# Design review: a minibinder for a DUF4296 domain

The site on the DUF4296 domain-containing protein from a Flammeovirgaceae bacterium posed a mixed chemical problem. Its helices set hydrophobic patches among charged and polar side chains, so a binder had to cover greasy surface without stranding polar groups. Every structure and effect on binding below was a computational call, not a measurement.

Target sequence: MRRSFYFIICIIMGCNSSSQPPETLLKEVVMSNILLDVHLLESKINTLGRKGDTSFQIYDHFEKLILEKHGVDSLVYTQSLAYYMEHPSLIENIYTIIIDSLVLRESTIRNN

Starting 63-residue binder: SRRRRRARPLAELSNLLAALAEYDDEIEAYADEVAAANGEGPGKGEPFRNKFLEMYEKVLLSQ

Co-folded model of the target and the binder:
């Protein structure tokens, strides 16, 4: 092979199976938009004061609708999330996007 | 810029989420249906946290 590509030996025993991006990695903006909706869902459920089983039923139902809204396959979402969760600088970018979007939404609601 | 200087992203995130969660009547209506089907009365105040918010909290605390 002309380039042994620097698939360096950093795959030492400590590297996990998620060190390489999945082939269909959701872009950071797309992942951020999904997680924004997931966080709003979590926060709303938390305000309802329901029992845990009821809360998980609500979450499970709306998580599926969130993925449908974004046109994202559940496996692609799960694989992308696992990748981002193992890369702290990438997850920090995602949460910066989320916070910026929430600030914009809050401003819009206040102004109608 | 002062808001950024305070450097409490988790607290800022939680406050924004709480404020905006009040605007989702569809979730509340579905939740009432599920609670009724499960035989639940008005809530018992049980916190709900998904692992994603816990993960973000851990990232922030680890710096």
């Amino acid at each position: 092979m002309r380039r042994s590509f620097y698939f360096i030996i950093c795959i030492i025993m400590g590297c996990n199976s998620s060190s390489q991006p999945p082939e269909t990695l959701l872009k950071e903006v797309v992942m951020s938009n999904i997680l924004l909706d997931v966080h709003l869902l979590e926060s709303k459920i938390n305000t309802l004061g329901r029992k845990g089983d009821t809360s998980f039923q609500i979450y499970d139902h709306f998580e599926k609708l969130i993925l449908e809204k974004h046109g994202v396959d559940s496996l692609v979402y799960t694989q992308s999330l696992a990748y981002y969760m193992e890369h702290p600088s990438l997850i920090e970018n995602i949460y910066t996007i989320i916070i910026d979007s929430l600030v914009l939404r809050e401003s819009t609601i206040r102004n109608n | 810029s002062r808001r950024r200087r305070r450097a409490r992203p988790l607290a800022e995130l939680s406050n924004l989420l709480a404020a905006l969660a009040e605007y989702d009547d569809e979730i509340e209506a579905y939740a009432d249906e599920v609670a009724a089907a499960n035989g639940e009365g008005p809530g018992k105040g049980e916190p709900f946290r998904n692992k994603f918010l816990e993960m973000y909290e851990k990232v922030l605390l680890s710096q």

The binder's first helix laid leucines against target L40, Y95 and L102, and its second covered target I58 and F62. A long loop crossed target E42 and N46, leading to a third helix beside target V38 and M85. Each variant was made from the parent, the best design at that point.

## 1. N38L+P42D

Predicted binding by N38L+P42D resembled that of the parent, which was retained. At the end of helix 2, leucine traded hydrogen bonds to target T54 and Q57 for packing on target D53 and T54, perhaps an even exchange. The loop aspartate found no lasting partner.

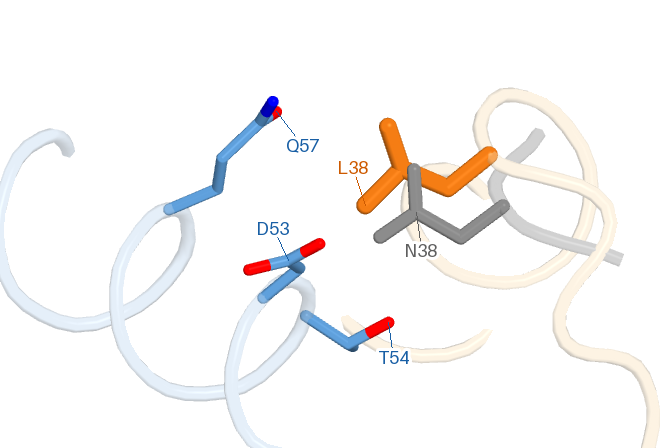
N38L beside target D53, T54 and Q57, with the old side chain gray, the new one orange and target residues blue. The close-ups each come from a single predicted structure, whose polar contacts are dashed; the text counts only contacts that most of the models share.

## 2. N50Q

N50Q was predicted to be a far weaker binder than the parent and was dropped. The loop asparagine had hydrogen-bonded to target Y59 and, through its backbone, to target E42. An extra methylene may have upset that geometry, but the variant could not be placed reliably.

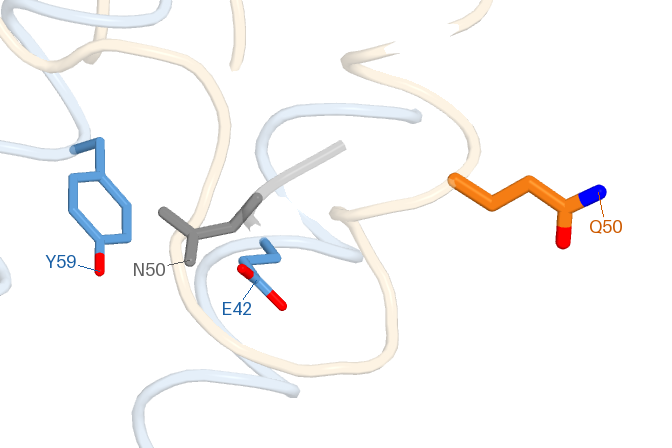
N50Q overlaid on the parent's pose, with target E42 and Y59.

## 3. E12R+P42K

With E12R+P42K, the modelled interface bound about the same, and the parent stayed. Before and after, binder position 12 only grazed target I99 and V103, and position 42 target R50. Both were probably too peripheral for added positive charge to matter.

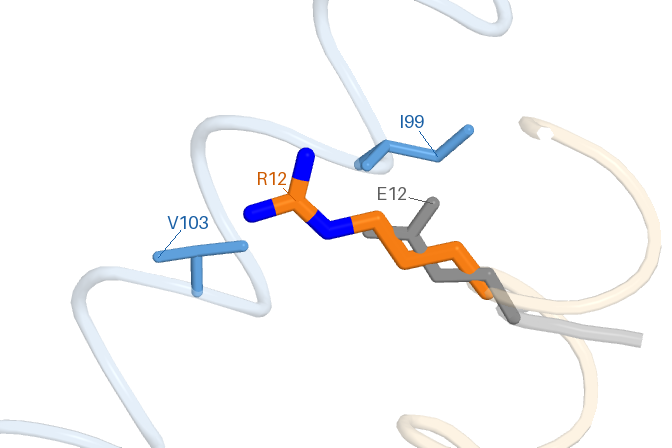
E12R near target I99 and V103.

## 4. E28K+Y30R+E40N

E28K+Y30R+E40N strongly disfavored predicted binding and was discarded. In the parent, binder E28 formed a salt bridge with target K44, Y30 lay on target I58, H61 and F62, and E40 hydrogen-bonded to target K51 and T54. No dependable pose emerged, so charge repulsion and lost aromatic packing were only plausible causes.

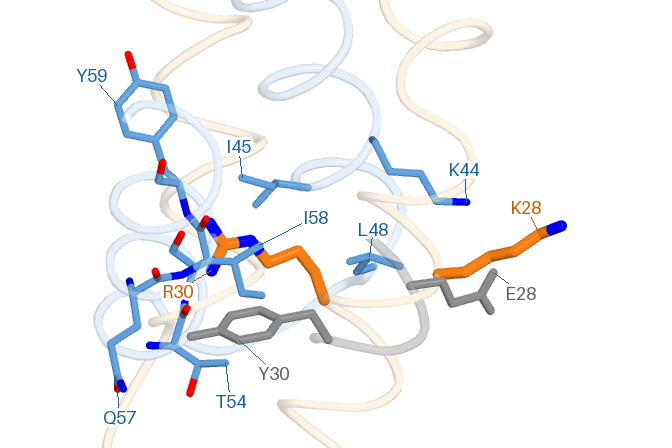
Y30R and E28K overlaid on the parent's pose, with target residues including K44 and I58.

## 5. P47Y

Computed binding by P47Y trailed that of the parent, so proline stayed. This loop residue had only brushed target N46, and the variant's placement was uncertain. Contacts did not explain the loss, though proline's rigidity may have shaped the loop.

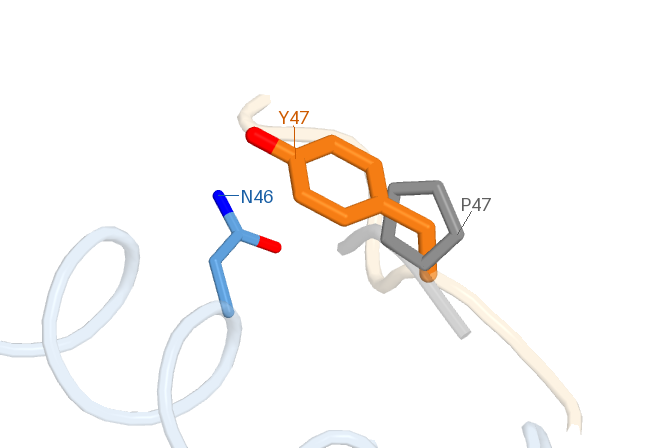
P47Y beside target N46.

## 6. Y23P+F48W

Y23P+F48W was a stronger predicted binder and became the parent. Tryptophan kept the loop's packing against target E42, I45, N46, S55, F56 and Y59, adding a hydrogen bond to that glutamate. Proline, just before helix 2, gave up tyrosine's contact with target I109, and the salt bridge to target K44 passed from binder E28 to D24. This variant alone could not apportion the gain.

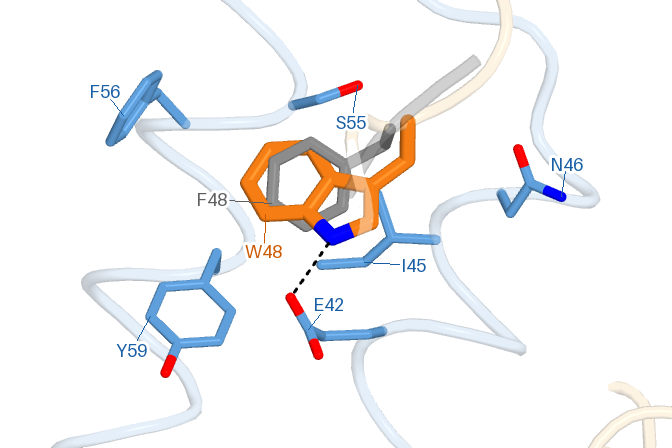
F48W among target E42, I45, N46, S55, F56 and Y59.

## 7. E12R+E46P+K51P

The E12R+E46P+K51P interface was predicted to bind much as before, and the mutations were not kept. Arginine reached target I99, while binder position 46 stayed marginal. Proline at 51, lacking an amide hydrogen, lost a backbone hydrogen bond to target E42, but binder N50 gained one, possibly compensating.

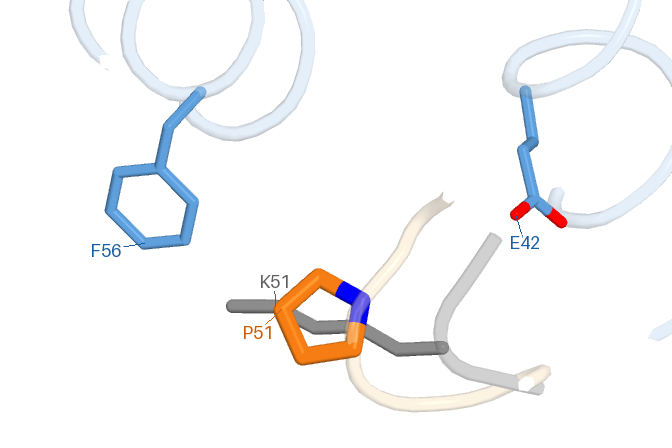
K51P with target E42 and F56.

## 8. K44S+W48F

K44S+W48F had a roughly neutral influence on predicted binding, leaving the parent unchanged. Serine, like lysine, only skimmed the target loop around G49. Phenylalanine lost the hydrogen bond to target E42 and the contact with target F56, but its remaining packing apparently sufficed.

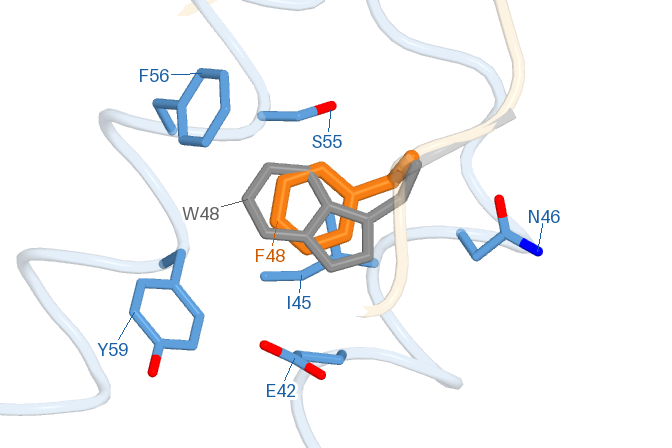
W48F amid target residues including E42, F56 and Y59.

## 9. E40R+Y56F+V59A

Predicted binding by E40R+Y56F+V59A fell short of the parent's, and the set was dropped. Arginine lost glutamate's hydrogen bonds to target K51 and T54, plausibly repelled by that basic neighborhood. In helix 3, phenylalanine still touched target Y95, while alanine exchanged target P88 and I91 for M85. No single mutation could be blamed.

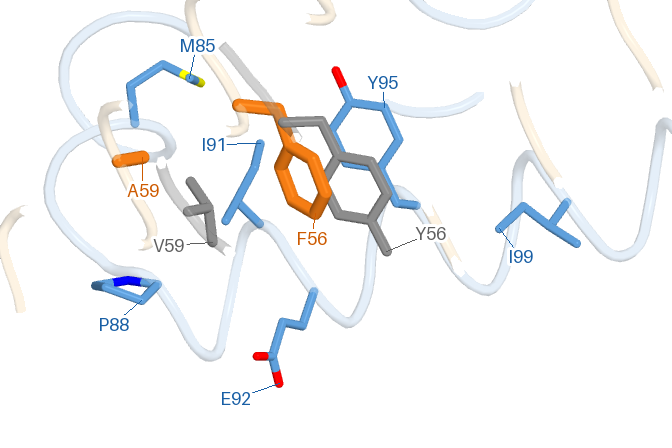
Y56F and V59A facing target residues including M85, P88, I91 and Y95.

## 10. W48F

Set against the parent, W48F alone was an equivalent binder in the prediction, so tryptophan stayed. Phenylalanine again kept most of the packing and the backbone hydrogen bond to target N46. The indole's bond to target E42 therefore looked dispensable, pointing to Y23P as the likelier source of the gain in variant 6.

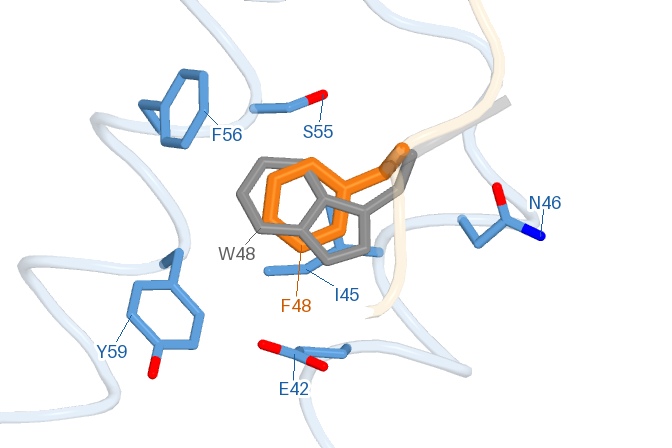
W48F with target E42, I45, N46, S55, F56 and Y59.

## 11. N50Q

With N50Q, the modelled interface bound better, and this variant became the parent. Asparagine had by now been packing only on target E42, whereas the longer glutamine also reached target N46. Binder F52 gained target Y59, and M55 gained target L81. The mutation that had fared so badly in variant 2 probably met a differently seated loop after Y23P+F48W.

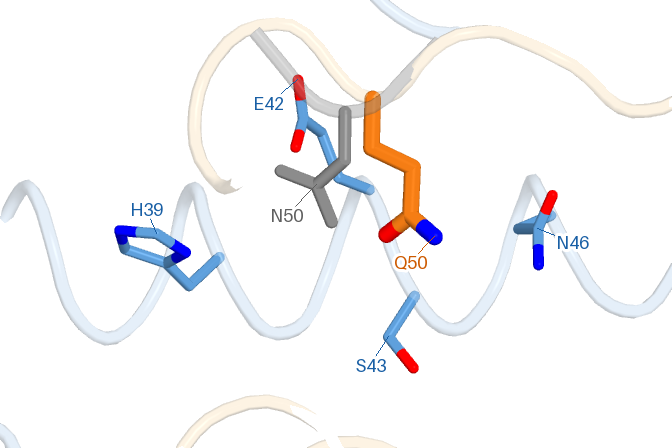
N50Q beside target H39, E42, S43 and N46.

## 12. R3S+Q50Y

R3S+Q50Y heavily disfavored computed binding and was rejected. Binder position 3 made no stable contact either way. Tyrosine hydrogen-bonded to target S43 but left target N46, and binder F52 lost its backbone bond to target E42, suggesting that the ring displaced the loop. Binder R8 also lost a salt bridge to target D100, so helix 1 may have contributed.

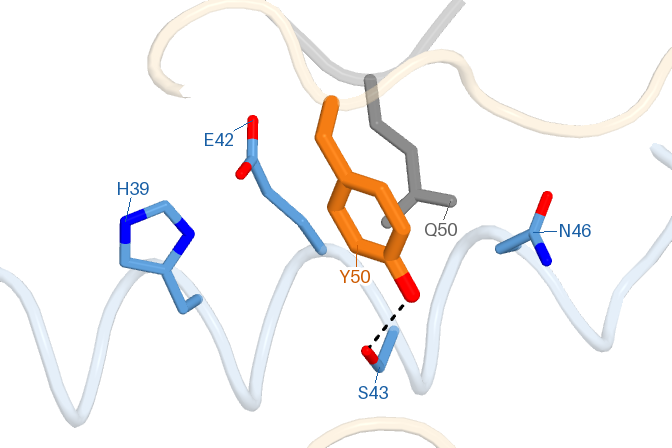
Q50Y beside target H39, E42, S43 and N46.

## 13. A18L+L20F+Q63E

Modelled binding by A18L+L20F+Q63E lagged behind that of the parent, which stood. In helix 1, the new leucine had no steady partner, while phenylalanine added target L40 and I109. The terminal glutamate touched target P88. Yet binder Q50 lost target N46 and F52 lost target Y59, so added packing may have cost fit elsewhere.

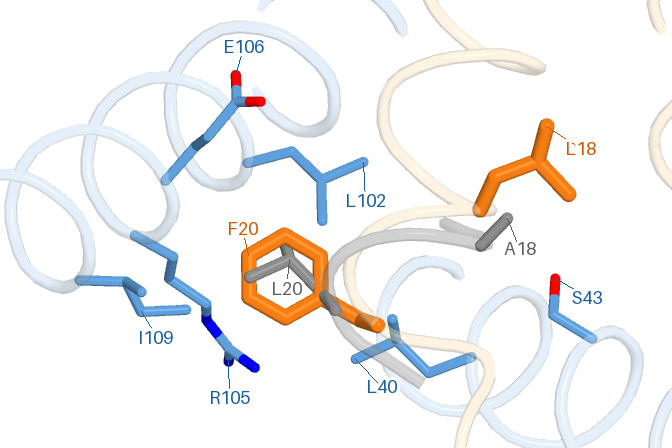
L20F and A18L with target residues including L40, S43, L102 and I109.

## 14. Q50F+Y56P

Q50F+Y56P was expected to be a much weaker binder than the parent and was discarded. Phenylalanine still contacted target E42 and N46 but offered these polar residues no side-chain hydrogen bonding. Proline lost target I99 and may have distorted helix 3. Either change could have caused the drop.

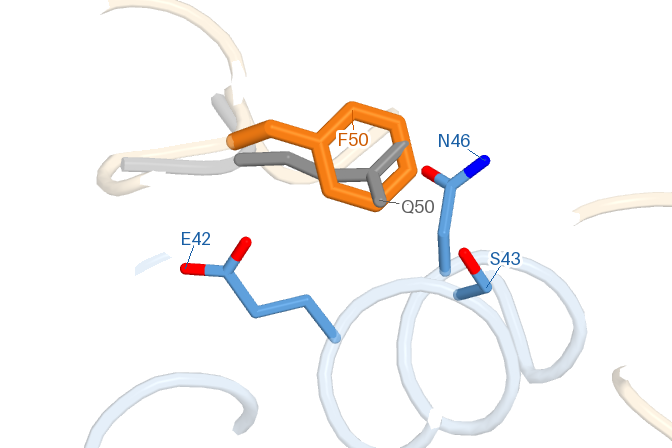
Q50F against target E42, S43 and N46.

## 15. F52V

For F52V, the interface was predicted to bind worse, and the parent was kept. Valine in helix 3 held target V38, H39 and E42 but no longer reached target L35 or Y59. Binder M55 and V59 also lost target Y95 and I91, respectively, suggesting a less favorable seating of the helix in this parent.

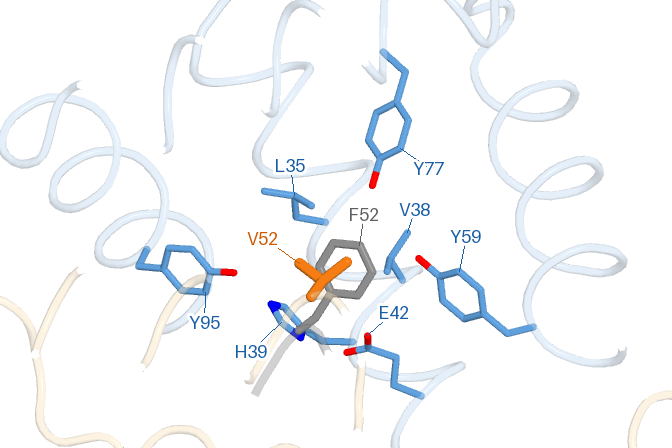
F52V among target residues including L35, V38, H39 and Y59.

## 16. K44S

K44S in the binder's loop disfavored predicted binding and was not kept. Serine gained a backbone hydrogen bond with target G49, while binder W48 lost packing on target N46. These small shifts did not clearly explain the decline, especially as the mutation had been tolerated in variant 8.

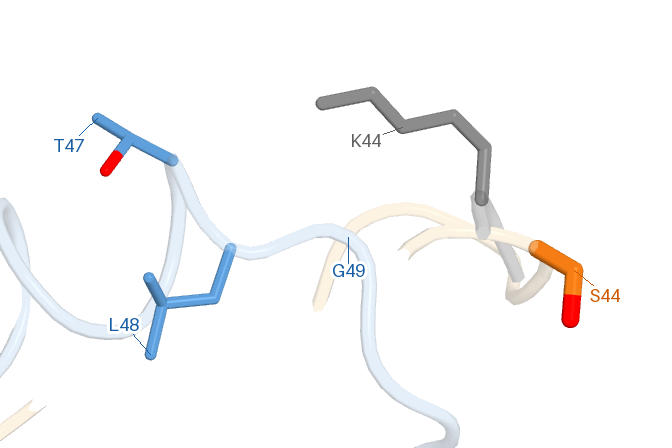
K44S near target T47, L48 and G49.

## 17. E40D+W48F+F52V

Predicted binding by E40D+W48F+F52V surpassed that of the parent, and all three were carried forward. Aspartate preserved the negative charge beside target K51 and the hydrogen bond to target T54. Phenylalanine at 48 regained a backbone bond to target N46, while valine made the same contacts as in variant 15.

Elsewhere, binder P23 settled on target T47 and L48, and binder E46 paired backbones with target R50. Since F52V alone had hurt and W48F had earlier been neutral, the smaller side chains may have reseated the binder together. E40D was never tested alone.

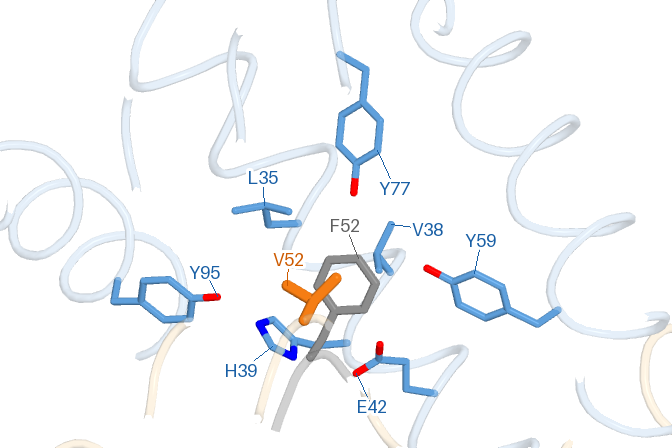
F52V with target residues including V38, H39, E42 and Y59.

## 18. F48L

F48L was a weaker predicted binder than the parent, so phenylalanine remained. Leucine kept the backbone bond to target N46 but no longer packed against it, and binder E46 lost its hold on target R50, K51 and G52. A flat aromatic ring probably supported this loop better than a branched side chain.

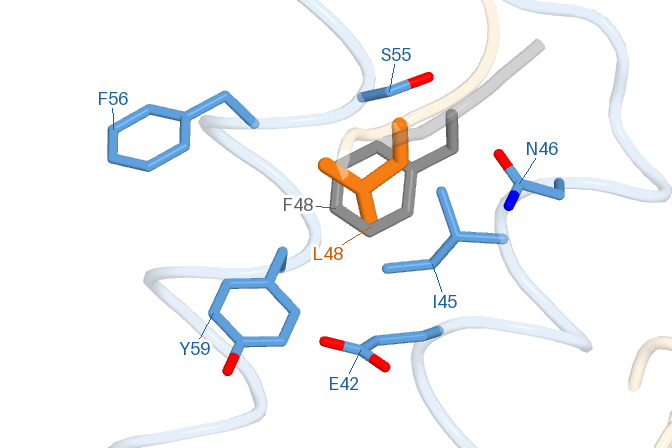
F48L among target E42, I45, N46, S55, F56 and Y59.

## The resulting design

Variant 17 was the best overall, differing from the start by Y23P+E40D+N50Q+F52V. Its interface was modelled with confidence, and its predicted binding was far better than the starting design's.

Final sequence: SRRRRRARPLAELSNLLAALAEPDDEIEAYADEVAAANGDGPGKGEPFRQKVLEMYEKVLLSQ

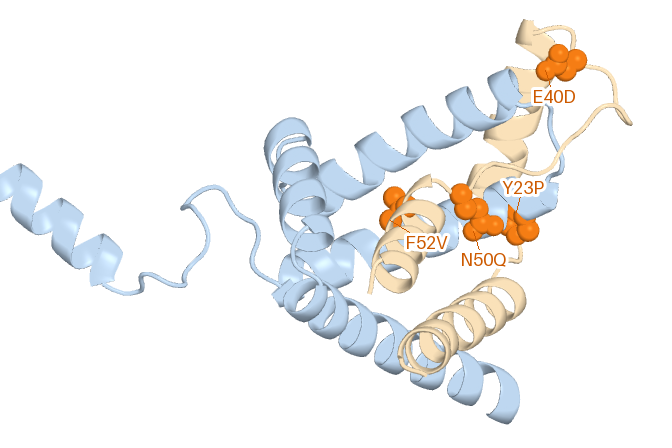
The final complex, with the target pale blue, the binder pale orange and side chains that differ from the start as orange spheres.

## What the target wanted

The predictions favored hydrophobic helix faces joined by a closely fitted loop. Binder L13, L16, L17 and L20 covered the surface around target Y95 and L102, I27 and Y30 met target F62, and M55, Y56 and V59 lay around target M85 and I91. None of these was mutated alone, so their importance was inferred mainly from contacts.

The preferred binder had an aromatic residue at 48, with phenylalanine or tryptophan serving, and proline at 23. It kept an acid at 40 beside target K51 and an amide at 50, whose best length depended on its surroundings. Position 52 stayed hydrophobic, with valine favored only alongside E40D+W48F.

The predictions argued against leucine at binder position 48 and tyrosine at 47. Less directly, combined mutations warned against aromatics at 50, proline at 56, and positive charge at 28, 30 or 40. Extra contacts did not reliably improve predicted binding, and a mutation's effect in one parent was an uncertain guide to its effect in another.